# Side-chain edits in a minibinder against a Flavobacterium SRPBCC protein

The target is an SRPBCC domain-containing protein from Flavobacterium.

Target sequence: MNHLPIKIDKDYTNRQISIISEFNAPKDKIWNAFTNPEITDKWWAPKPYQAITKKANFKDGGQWLYYMLSPEGEKHWCFAEFKNIRPMESYEASDAFCDENGKVNTDFPRMNWTNSFHEENGITKVTNEIIFSQEEDMKQILEMGFEEGYSAGLNQLNDLLNQ

Starting minibinder sequence: EEHVETLQDLAGFYFRIQRRTRRALRASTDPAERARLEALLRRLARFKFVSVGPGAPKSVRTPDGEPLDPAEVLAILREIDRELRAILGE

The two are predicted to dock like this:
Amino acid sequence: MNHLPIKIDKDYTNRQISIISEFNAPKDKIWNAFTNPEITDKWWAPKPYQAITKKANFKDGGQWLYYMLSPEGEKHWCFAEFKNIRPMESYEASDAFCDENGKVNTDFPRMNWTNSFHEENGITKVTNEIIFSQEEDMKQILEMGFEEGYSAGLNQLNDLLNQ
Amino acid sequence: EEHVETLQDLAGFYFRIQRRTRRALRASTDPAERARLEALLRRLARFKFVSVGPGAPKSVRTPDGEPLDPAEVLAILREIDRELRAILGE
């Protein structure tokens, strides 16, 4: 089985979800898969949804505005705003559900990601640390099925890399 | 009246009601009011929004996985919202 090792750790005291995944691929490929929307669009949305980027600018203060397209044609808009980019090492992203113009939807939690990349012996370890402002926000996102959804996306990336 | 066109709108409405009800329950010291708020939370618990990562809602179901009609869920949420507002004196 070409199963991707994924470990998820939930720390309610610190309002943090930590995800560690290990890809059998060089760091530059994994970095590109997370930061280049031409590739991110191929794996970010669990099937049968499809990620479609409206605009993207991967730099400090830049934004990735995209939607997940349902098989019924519904558009679920999201953005990420990037900061503290250290090329090939790490970056921070502040996620939000939004409208097509990027106006934040305050009914849904914001997720504050720190994504880190470390390569050893041809294996790239990706660490996603997600911090929430309130414990209720963390519980809401988990209640919505975040673990299953993100794991599905990571497995899709793994499949893409093994082509 | 809440304007709902998409499943995401419906989920937003649901979570807003849930958050407001939980907040009211935490602040309440009146046993009768607390009982009414707890009943609203039990009605809300009959719905589960299933999302795709990173968190876009794709369906609404019972906790056992039975699919629910979003229009019927909306009608019930409007009833719950009206009762919550009455409890809060709004």

All structures and binding effects described here are computed predictions, and none has been measured.

## 1. Variant Q18R

The edit Q18R, in helix 1 of the binder, is a predicted gain over the starting design. Glutamine at this position only grazes target E143, whereas arginine forms a salt bridge with it. The longer, positively charged side chain is a natural partner for a glutamate, which probably explains the gain. Nearby, binder F15 picks up a contact with target F108, and binder R19 gives up its hydrogen bond to target Q140. This variant becomes the parent sequence, on which further edits are made.

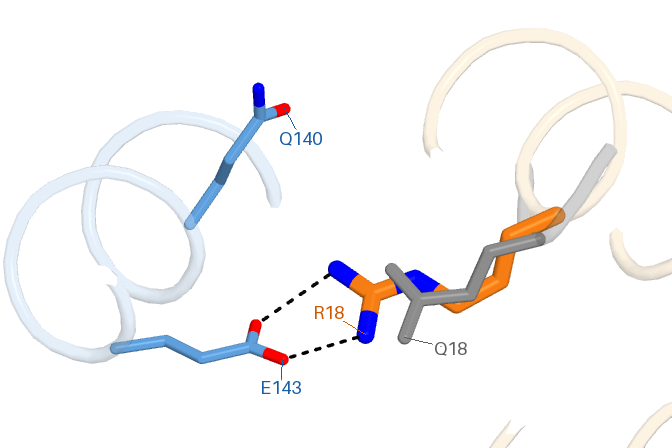
The Q18R edit beside target Q140 and E143, with the old side chain in gray, the new one in orange and the target's residues in blue. In every panel, a dashed line is a polar contact in that particular model; the text goes by what most predictions agree on, which may be fewer bonds.

## 2. Variant V52F

With V52F, in strand 1 of the binder, computed binding stays about level with that of the parent sequence. Valine rests against target Y49, and the larger phenylalanine lies against P46 instead, another loop residue of the target. One nonpolar contact seems to be traded for another of similar worth. The parent sequence keeps V52.

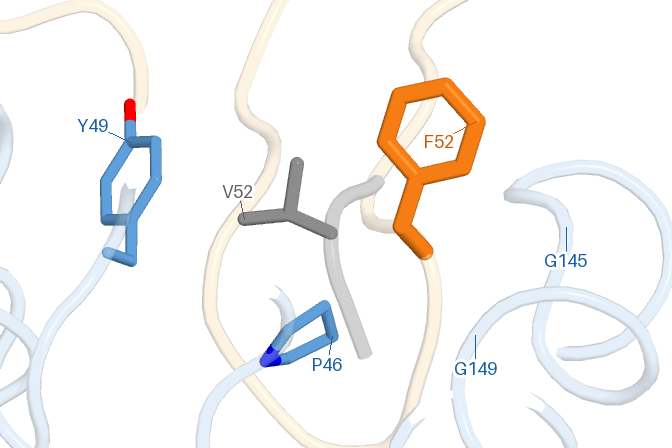
Binder edit V52F with target P46, Y49, G145 and G149.

## 3. Variant R22N

R22N, in the binder's helix 1, is predicted to be harmless but brings no benefit. The arginine forms a salt bridge with target E136, which the short, neutral asparagine scarcely reaches. Elsewhere, binder R19 regains its hydrogen bond to target Q140 and the backbone of binder G55 bonds to target H76, while binder F15 leaves target F108. Either the salt bridge is worth little or the new hydrogen bonds make up for it. The edit is not carried forward.

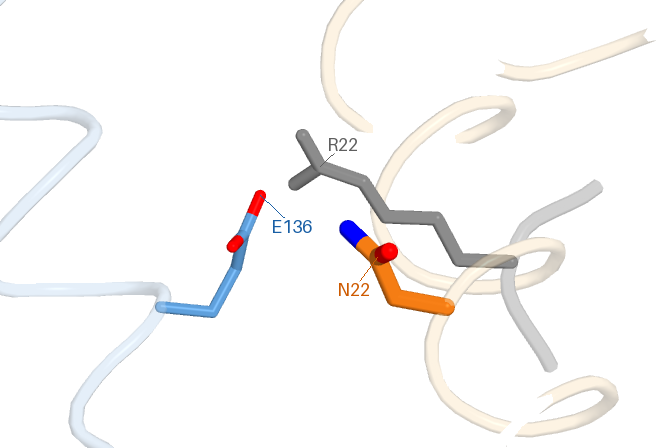
The R22N edit and target E136.

## 4. Variant R19M

Computed binding goes down when helix 1 receives the edit R19M. In the parent sequence, R19 forms a salt bridge with target D107 and also donates a hydrogen bond to that residue's backbone. Methionine is long and flexible too, but its side chain has neither a charge nor a hydrogen-bond donor, and it finds no lasting partner on the target. The loss probably reflects the missing guanidinium group, and R19 stays.

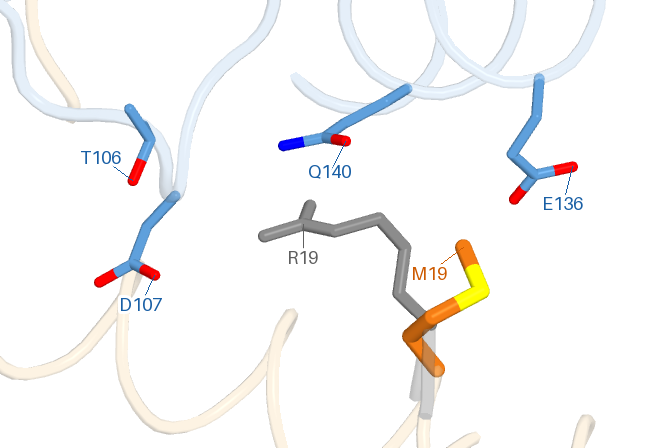
R19M shown with target T106, D107, E136 and Q140.

## 5. Variant S51K

The edit S51K, in strand 1, is expected to hurt. Binder S51 sits against target M144, and the main chains of the two residues are hydrogen bonded. The serine also makes a further hydrogen bond to the M144 backbone. Lysine preserves the packing and the main-chain pairing but loses that further bond. A likely reading is that it gives up a well-placed hydroxyl and offers only a charge, which is of little use beside a methionine. The parent sequence is unchanged.

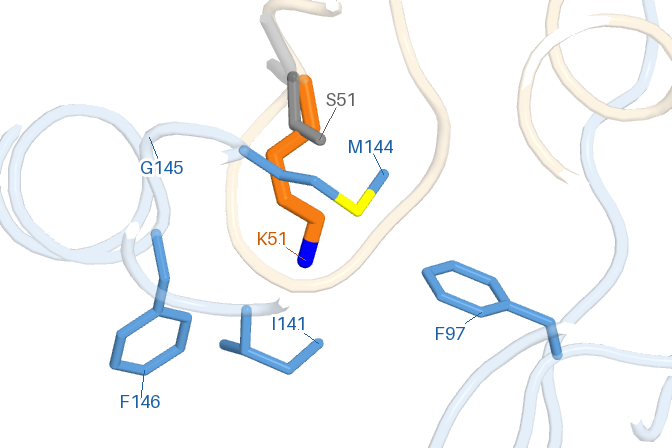
The S51K edit among target F97, I141, M144, G145 and F146.

## 6. Variant R26K

The modelled interface is about as good with R26K, in helix 1, as without it. Binder R26 only brushes target E136 in the parent sequence, and lysine, with the same charge but a shorter reach, makes no consistent contact. The contact between binder F15 and target F108 also lapses. With so little interaction at position 26 in this design, there appears to be little to lose. The edit is set aside.

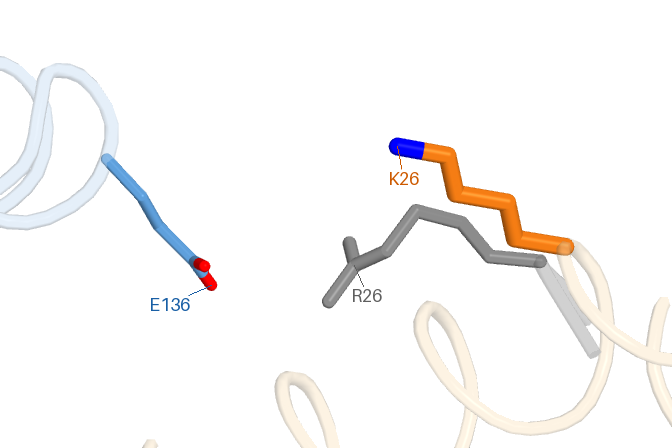
Binder edit R26K near target E136.

## 7. Variant Q8S

Q8S, near the beginning of helix 1, is predicted to be neutral. The binder's glutamine lies against the ring of target F108, while the smaller serine drops that contact and forms a hydrogen bond with target H76. The exchange of packing for a polar contact seems to come out even, so the serine is not adopted.

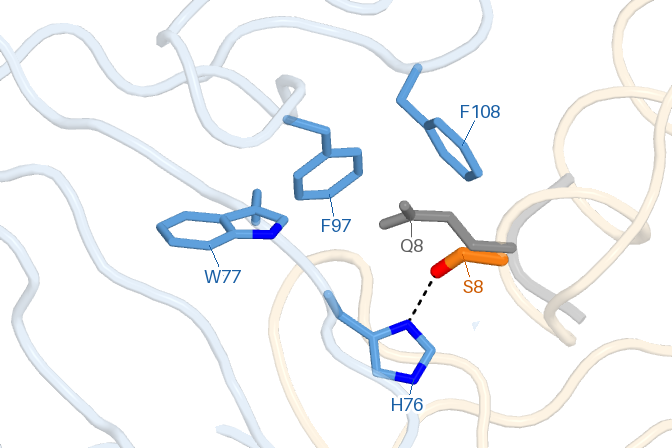
Q8S shown with target H76, W77, F97 and F108.

## 8. Variant F15Q

The helix 1 edit F15Q produces a large predicted loss. In the parent sequence, binder F15 nestles among target F108, Q140 and M144. With glutamine in its place, the binder can no longer be positioned on the target with confidence, so no new contacts can be described. An aromatic ring suits a surface lined by phenylalanine and methionine, whereas a polar amide is costly to bury there. This suggests that F15 anchors the helix, and it is retained.

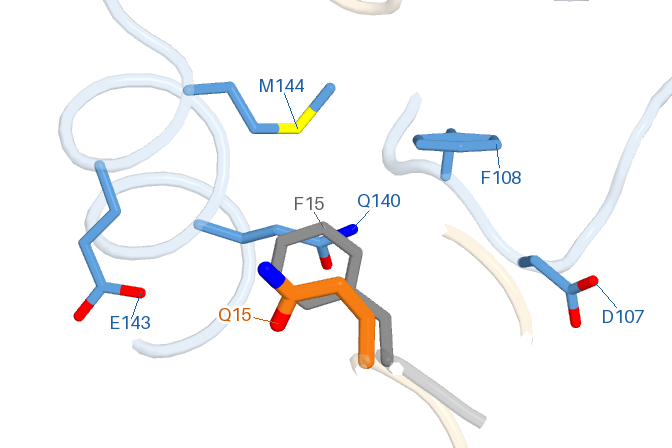
The F15Q edit with target D107, F108, Q140, E143 and M144.

## 9. Variant R26H

Computed binding hardly moves with R26H in helix 1. The arginine's marginal contact with target E136 disappears, histidine establishes nothing stable in its place, and binder R19 recovers its hydrogen bond to target Q140. Together with the lysine variant, this implies that position 26 contributes little in the present parent sequence, which stays as it is.

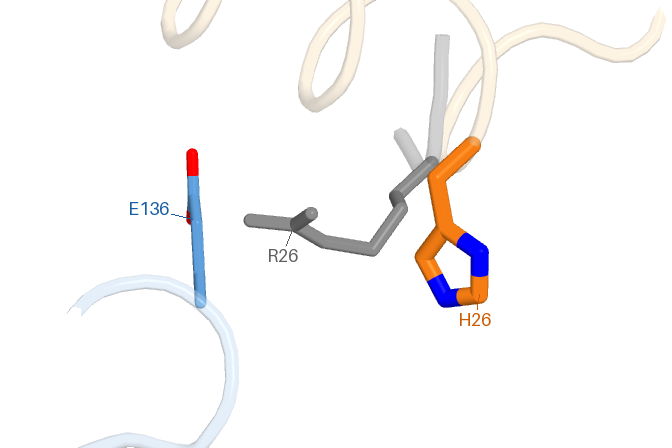
The R26H edit alongside target E136.

## 10. Variant R19A

R19A, which trims a helix 1 side chain to a methyl group, is predicted to be harmful. Both the salt bridge to target D107 and the hydrogen bond to its backbone vanish, and alanine has no persistent contact of its own. Binder R16 also stops resting against D107, although binder P57 gains a contact with target F108. Since the long methionine and the short alanine both fall behind, the value of R19 probably lies in its charged, hydrogen-bonding tip more than in its bulk. The arginine is kept.

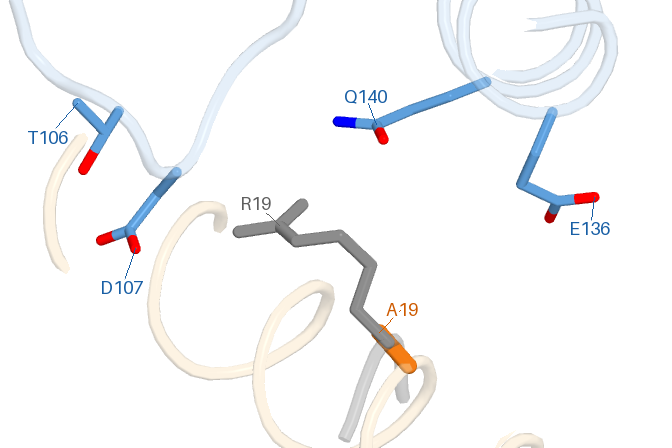
Binder edit R19A with target T106, D107, E136 and Q140.

## 11. Variant V52L

The strand 1 edit V52L is expected neither to help nor to hurt. Like phenylalanine, leucine exchanges the valine's contact with target Y49 for one with target P46, and here binder P57 also comes against target F108. Position 52 thus seems to accept hydrophobic side chains of several sizes without rewarding the larger ones. Valine remains in the parent sequence.

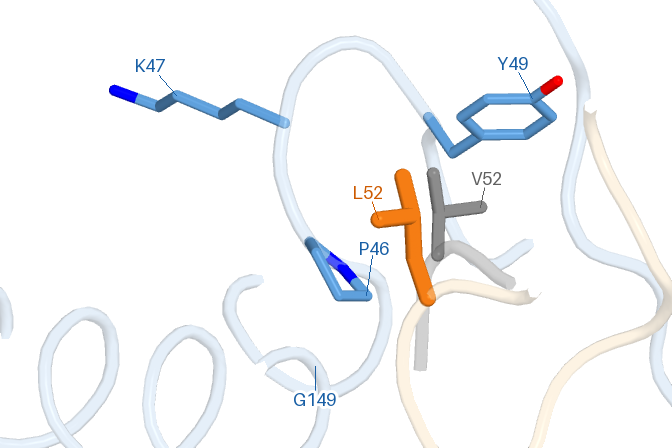
V52L shown with target P46, K47, Y49 and G149.

## 12. Variant Q8R

With Q8R in helix 1, computed binding goes up sharply. Where glutamine touches only target F108, arginine lies against target H76, F97 and F108 and donates hydrogen bonds to the backbone of target W77 and C98. Arginine is well suited to such a site, because its long stem and flat guanidinium group can rest on aromatic rings while its NH groups reach backbone carbonyls. Neither glutamine nor serine achieves this combination, which plausibly accounts for the gain.

The surrounding contacts adjust as well. Binder L7 gains a backbone hydrogen bond to target E74, and binder F15 gains a contact with target E143. Binder A11 and F15 both part from target F108, binder S51 loses its main-chain pairing with target M144, and binder E2 comes close to the like charge of target D107. The variant, carrying Q8R and Q18R, becomes the parent sequence.

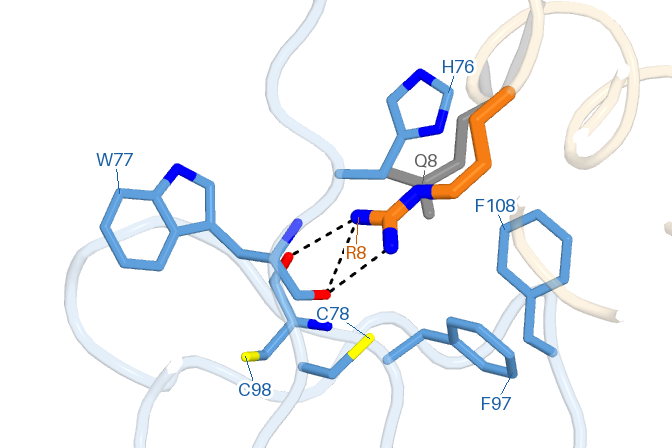
The Q8R edit among target H76, W77, C78, F97, C98 and F108.

## 13. Variant R8F

R8F, at the same helix 1 position, makes the modelled interface deteriorate greatly. Phenylalanine still meets target H76, F97 and F108, but its ring cannot hydrogen bond to the backbone of target W77 and C98. Among other changes, the bond from binder L7 to target E74 is lost, while binder R22 gains a salt bridge with target E136 and binder P54 meets target P46 and M68. Because the aromatic neighbours are preserved, the comparison points to the arginine's hydrogen bonds, and perhaps its charge, as the source of its advantage. R8 is retained.

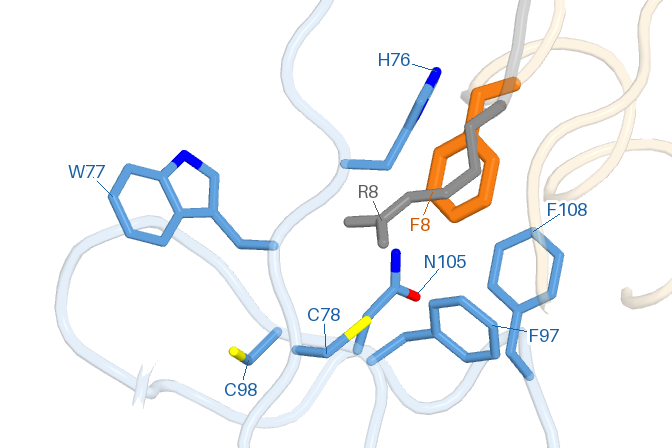
R8F shown with target H76, W77, C78, F97, C98, N105 and F108.

## 14. Variant L7K

The edit L7K, in helix 1, is predicted to be very harmful. Binder L7 bonds to target E74 through its backbone, and lysine holds no stable contact there, even though its charge is opposite to the glutamate's. The whole binder shifts on the target. Binder T6 leaves target E74, binder R8 leaves target H76, and binder D9 approaches the like-charged target D107, although binder F15 regains target F108 and binder S51 pairs again with the main chain of target M144.

Lysine has the same backbone as leucine, so the lost hydrogen bond does not itself explain why the side chain matters. Leucine may help to hold this end of the helix in place. The parent sequence keeps L7.

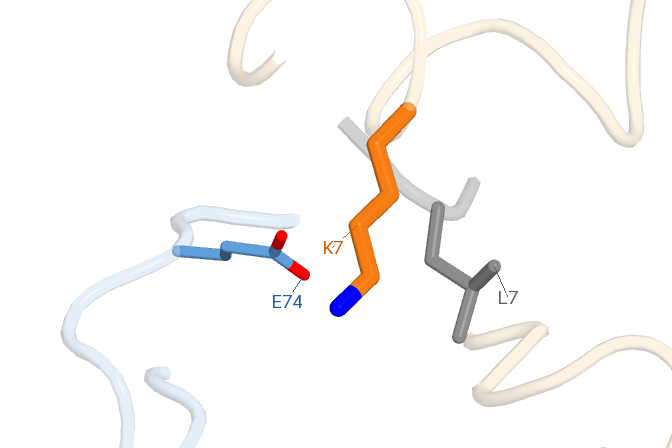
Binder edit L7K beside target E74.

## 15. Variant S51F

The modelled interface improves with S51F in strand 1. In the current parent sequence, serine offers a hydrogen bond to the backbone of target M144, and phenylalanine replaces it with packing against that residue. Methionine and aromatic rings associate favorably, so the ring probably more than repays the lost bond, as lysine in the earlier parent sequence does not. Binder F15 also returns to target F108, while binder V52 loses contact with target P46 and P48. S51F joins Q8R and Q18R in the parent sequence.

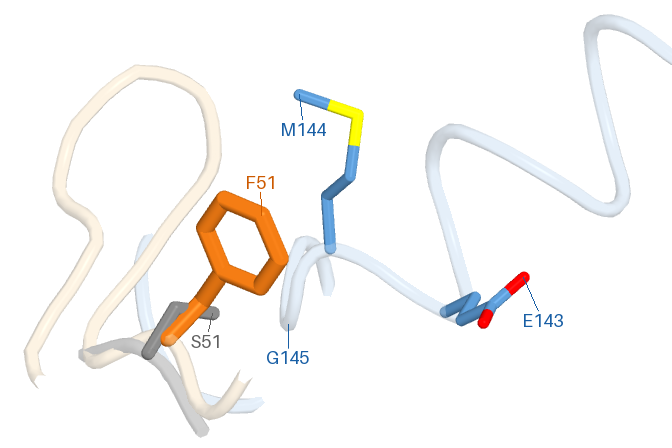
The S51F edit with target E143, M144 and G145.

## 16. Variant F51G

F51G, which removes this strand 1 side chain altogether, brings a large predicted loss. Glycine only skims target M144 and G145, where the ring had been seated against M144. Further away, binder R23 and R26 lose salt bridges with target E136, and binder P54 separates from target G145. The missing nonpolar surface is a likely cause, and glycine's flexibility may also loosen the strand. The edit is discarded.

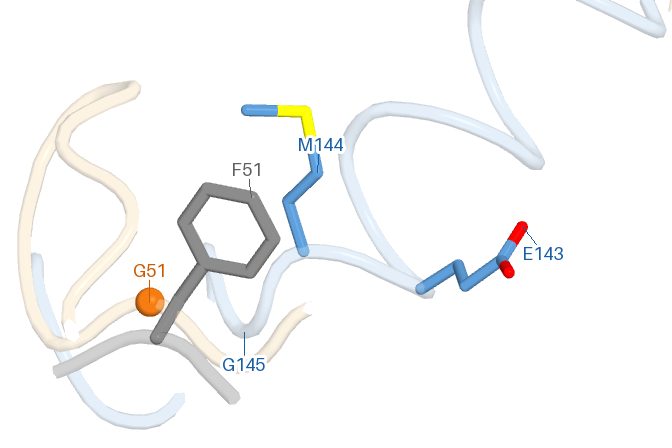
F51G shown beside target E143, M144 and G145.

## 17. Variant F51V

Computed binding goes down steeply with F51V in strand 1. Valine still touches target M144, but binder F15 loses its contact with target E143 and binder R23 its salt bridge with target E136. The close approach of binder E2 to target D107 is relieved, without rescuing the variant. Valine is hydrophobic and favors strands, so those properties alone appear insufficient, and the size or flat shape of the ring probably matters. F51 stays.

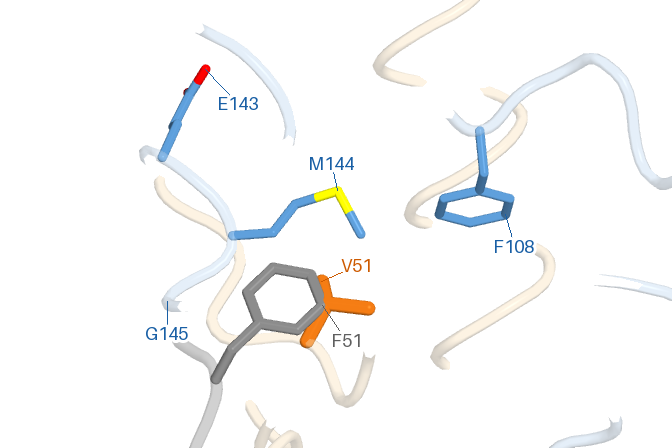
Binder edit F51V with target E143, M144 and G145.

## The resulting design and what the target favors

The best design overall carries Q8R, Q18R and S51F. Its computed binding is far better than that of the starting design, and its interface is predicted with confidence.

Final minibinder sequence: EEHVETLRDLAGFYFRIRRRTRRALRASTDPAERARLEALLRRLARFKFVFVGPGAPKSVRTPDGEPLDPAEVLAILREIDRELRAILGE

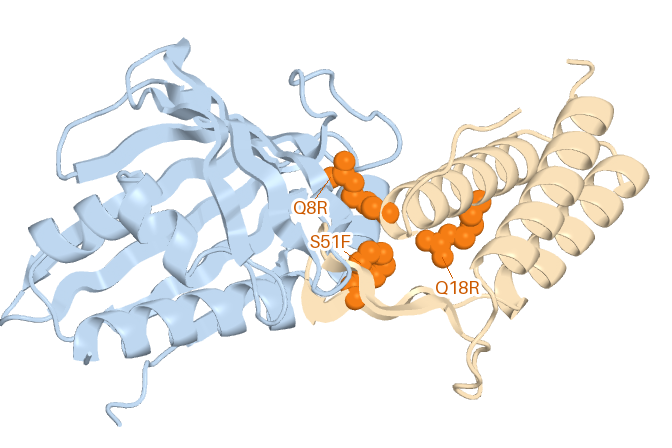
The whole final complex, with the target in pale blue, the binder in pale orange and the side chains changed by Q8R, Q18R and S51F as orange spheres.

The predictions favor an interface built around binder positions 8, 15 and 51. Position 8 does best with arginine, which both lies against target H76, F97 and F108 and hydrogen bonds to the backbone of target W77 and C98. Positions 15 and 51 do best with phenylalanine among the residues tried. Both rings meet target M144, and F15 also reaches target F108, Q140 and E143.

Around this core, the models favor positive charge on helix 1 facing the target's acidic residues. Binder R18 pairs with target E143. Arginine is also preferred at position 19, although its partner varies, from target D107 in an earlier parent sequence to target E136 and Q140 in the final design. Binder positions 22, 26 and 52 tolerate the edits tried, but these all precede Q8R, and R26 forms a salt bridge with target E136 in the final model, so that tolerance may not carry over.

The predictions argue against glutamine in place of the ring at binder position 15, against nonpolar replacements for the arginines at 8 and 19, and against a small or positively charged residue at 51. They also favor leucine over lysine at position 7, where a nearby glutamate on the target is not reason enough to add a positive charge.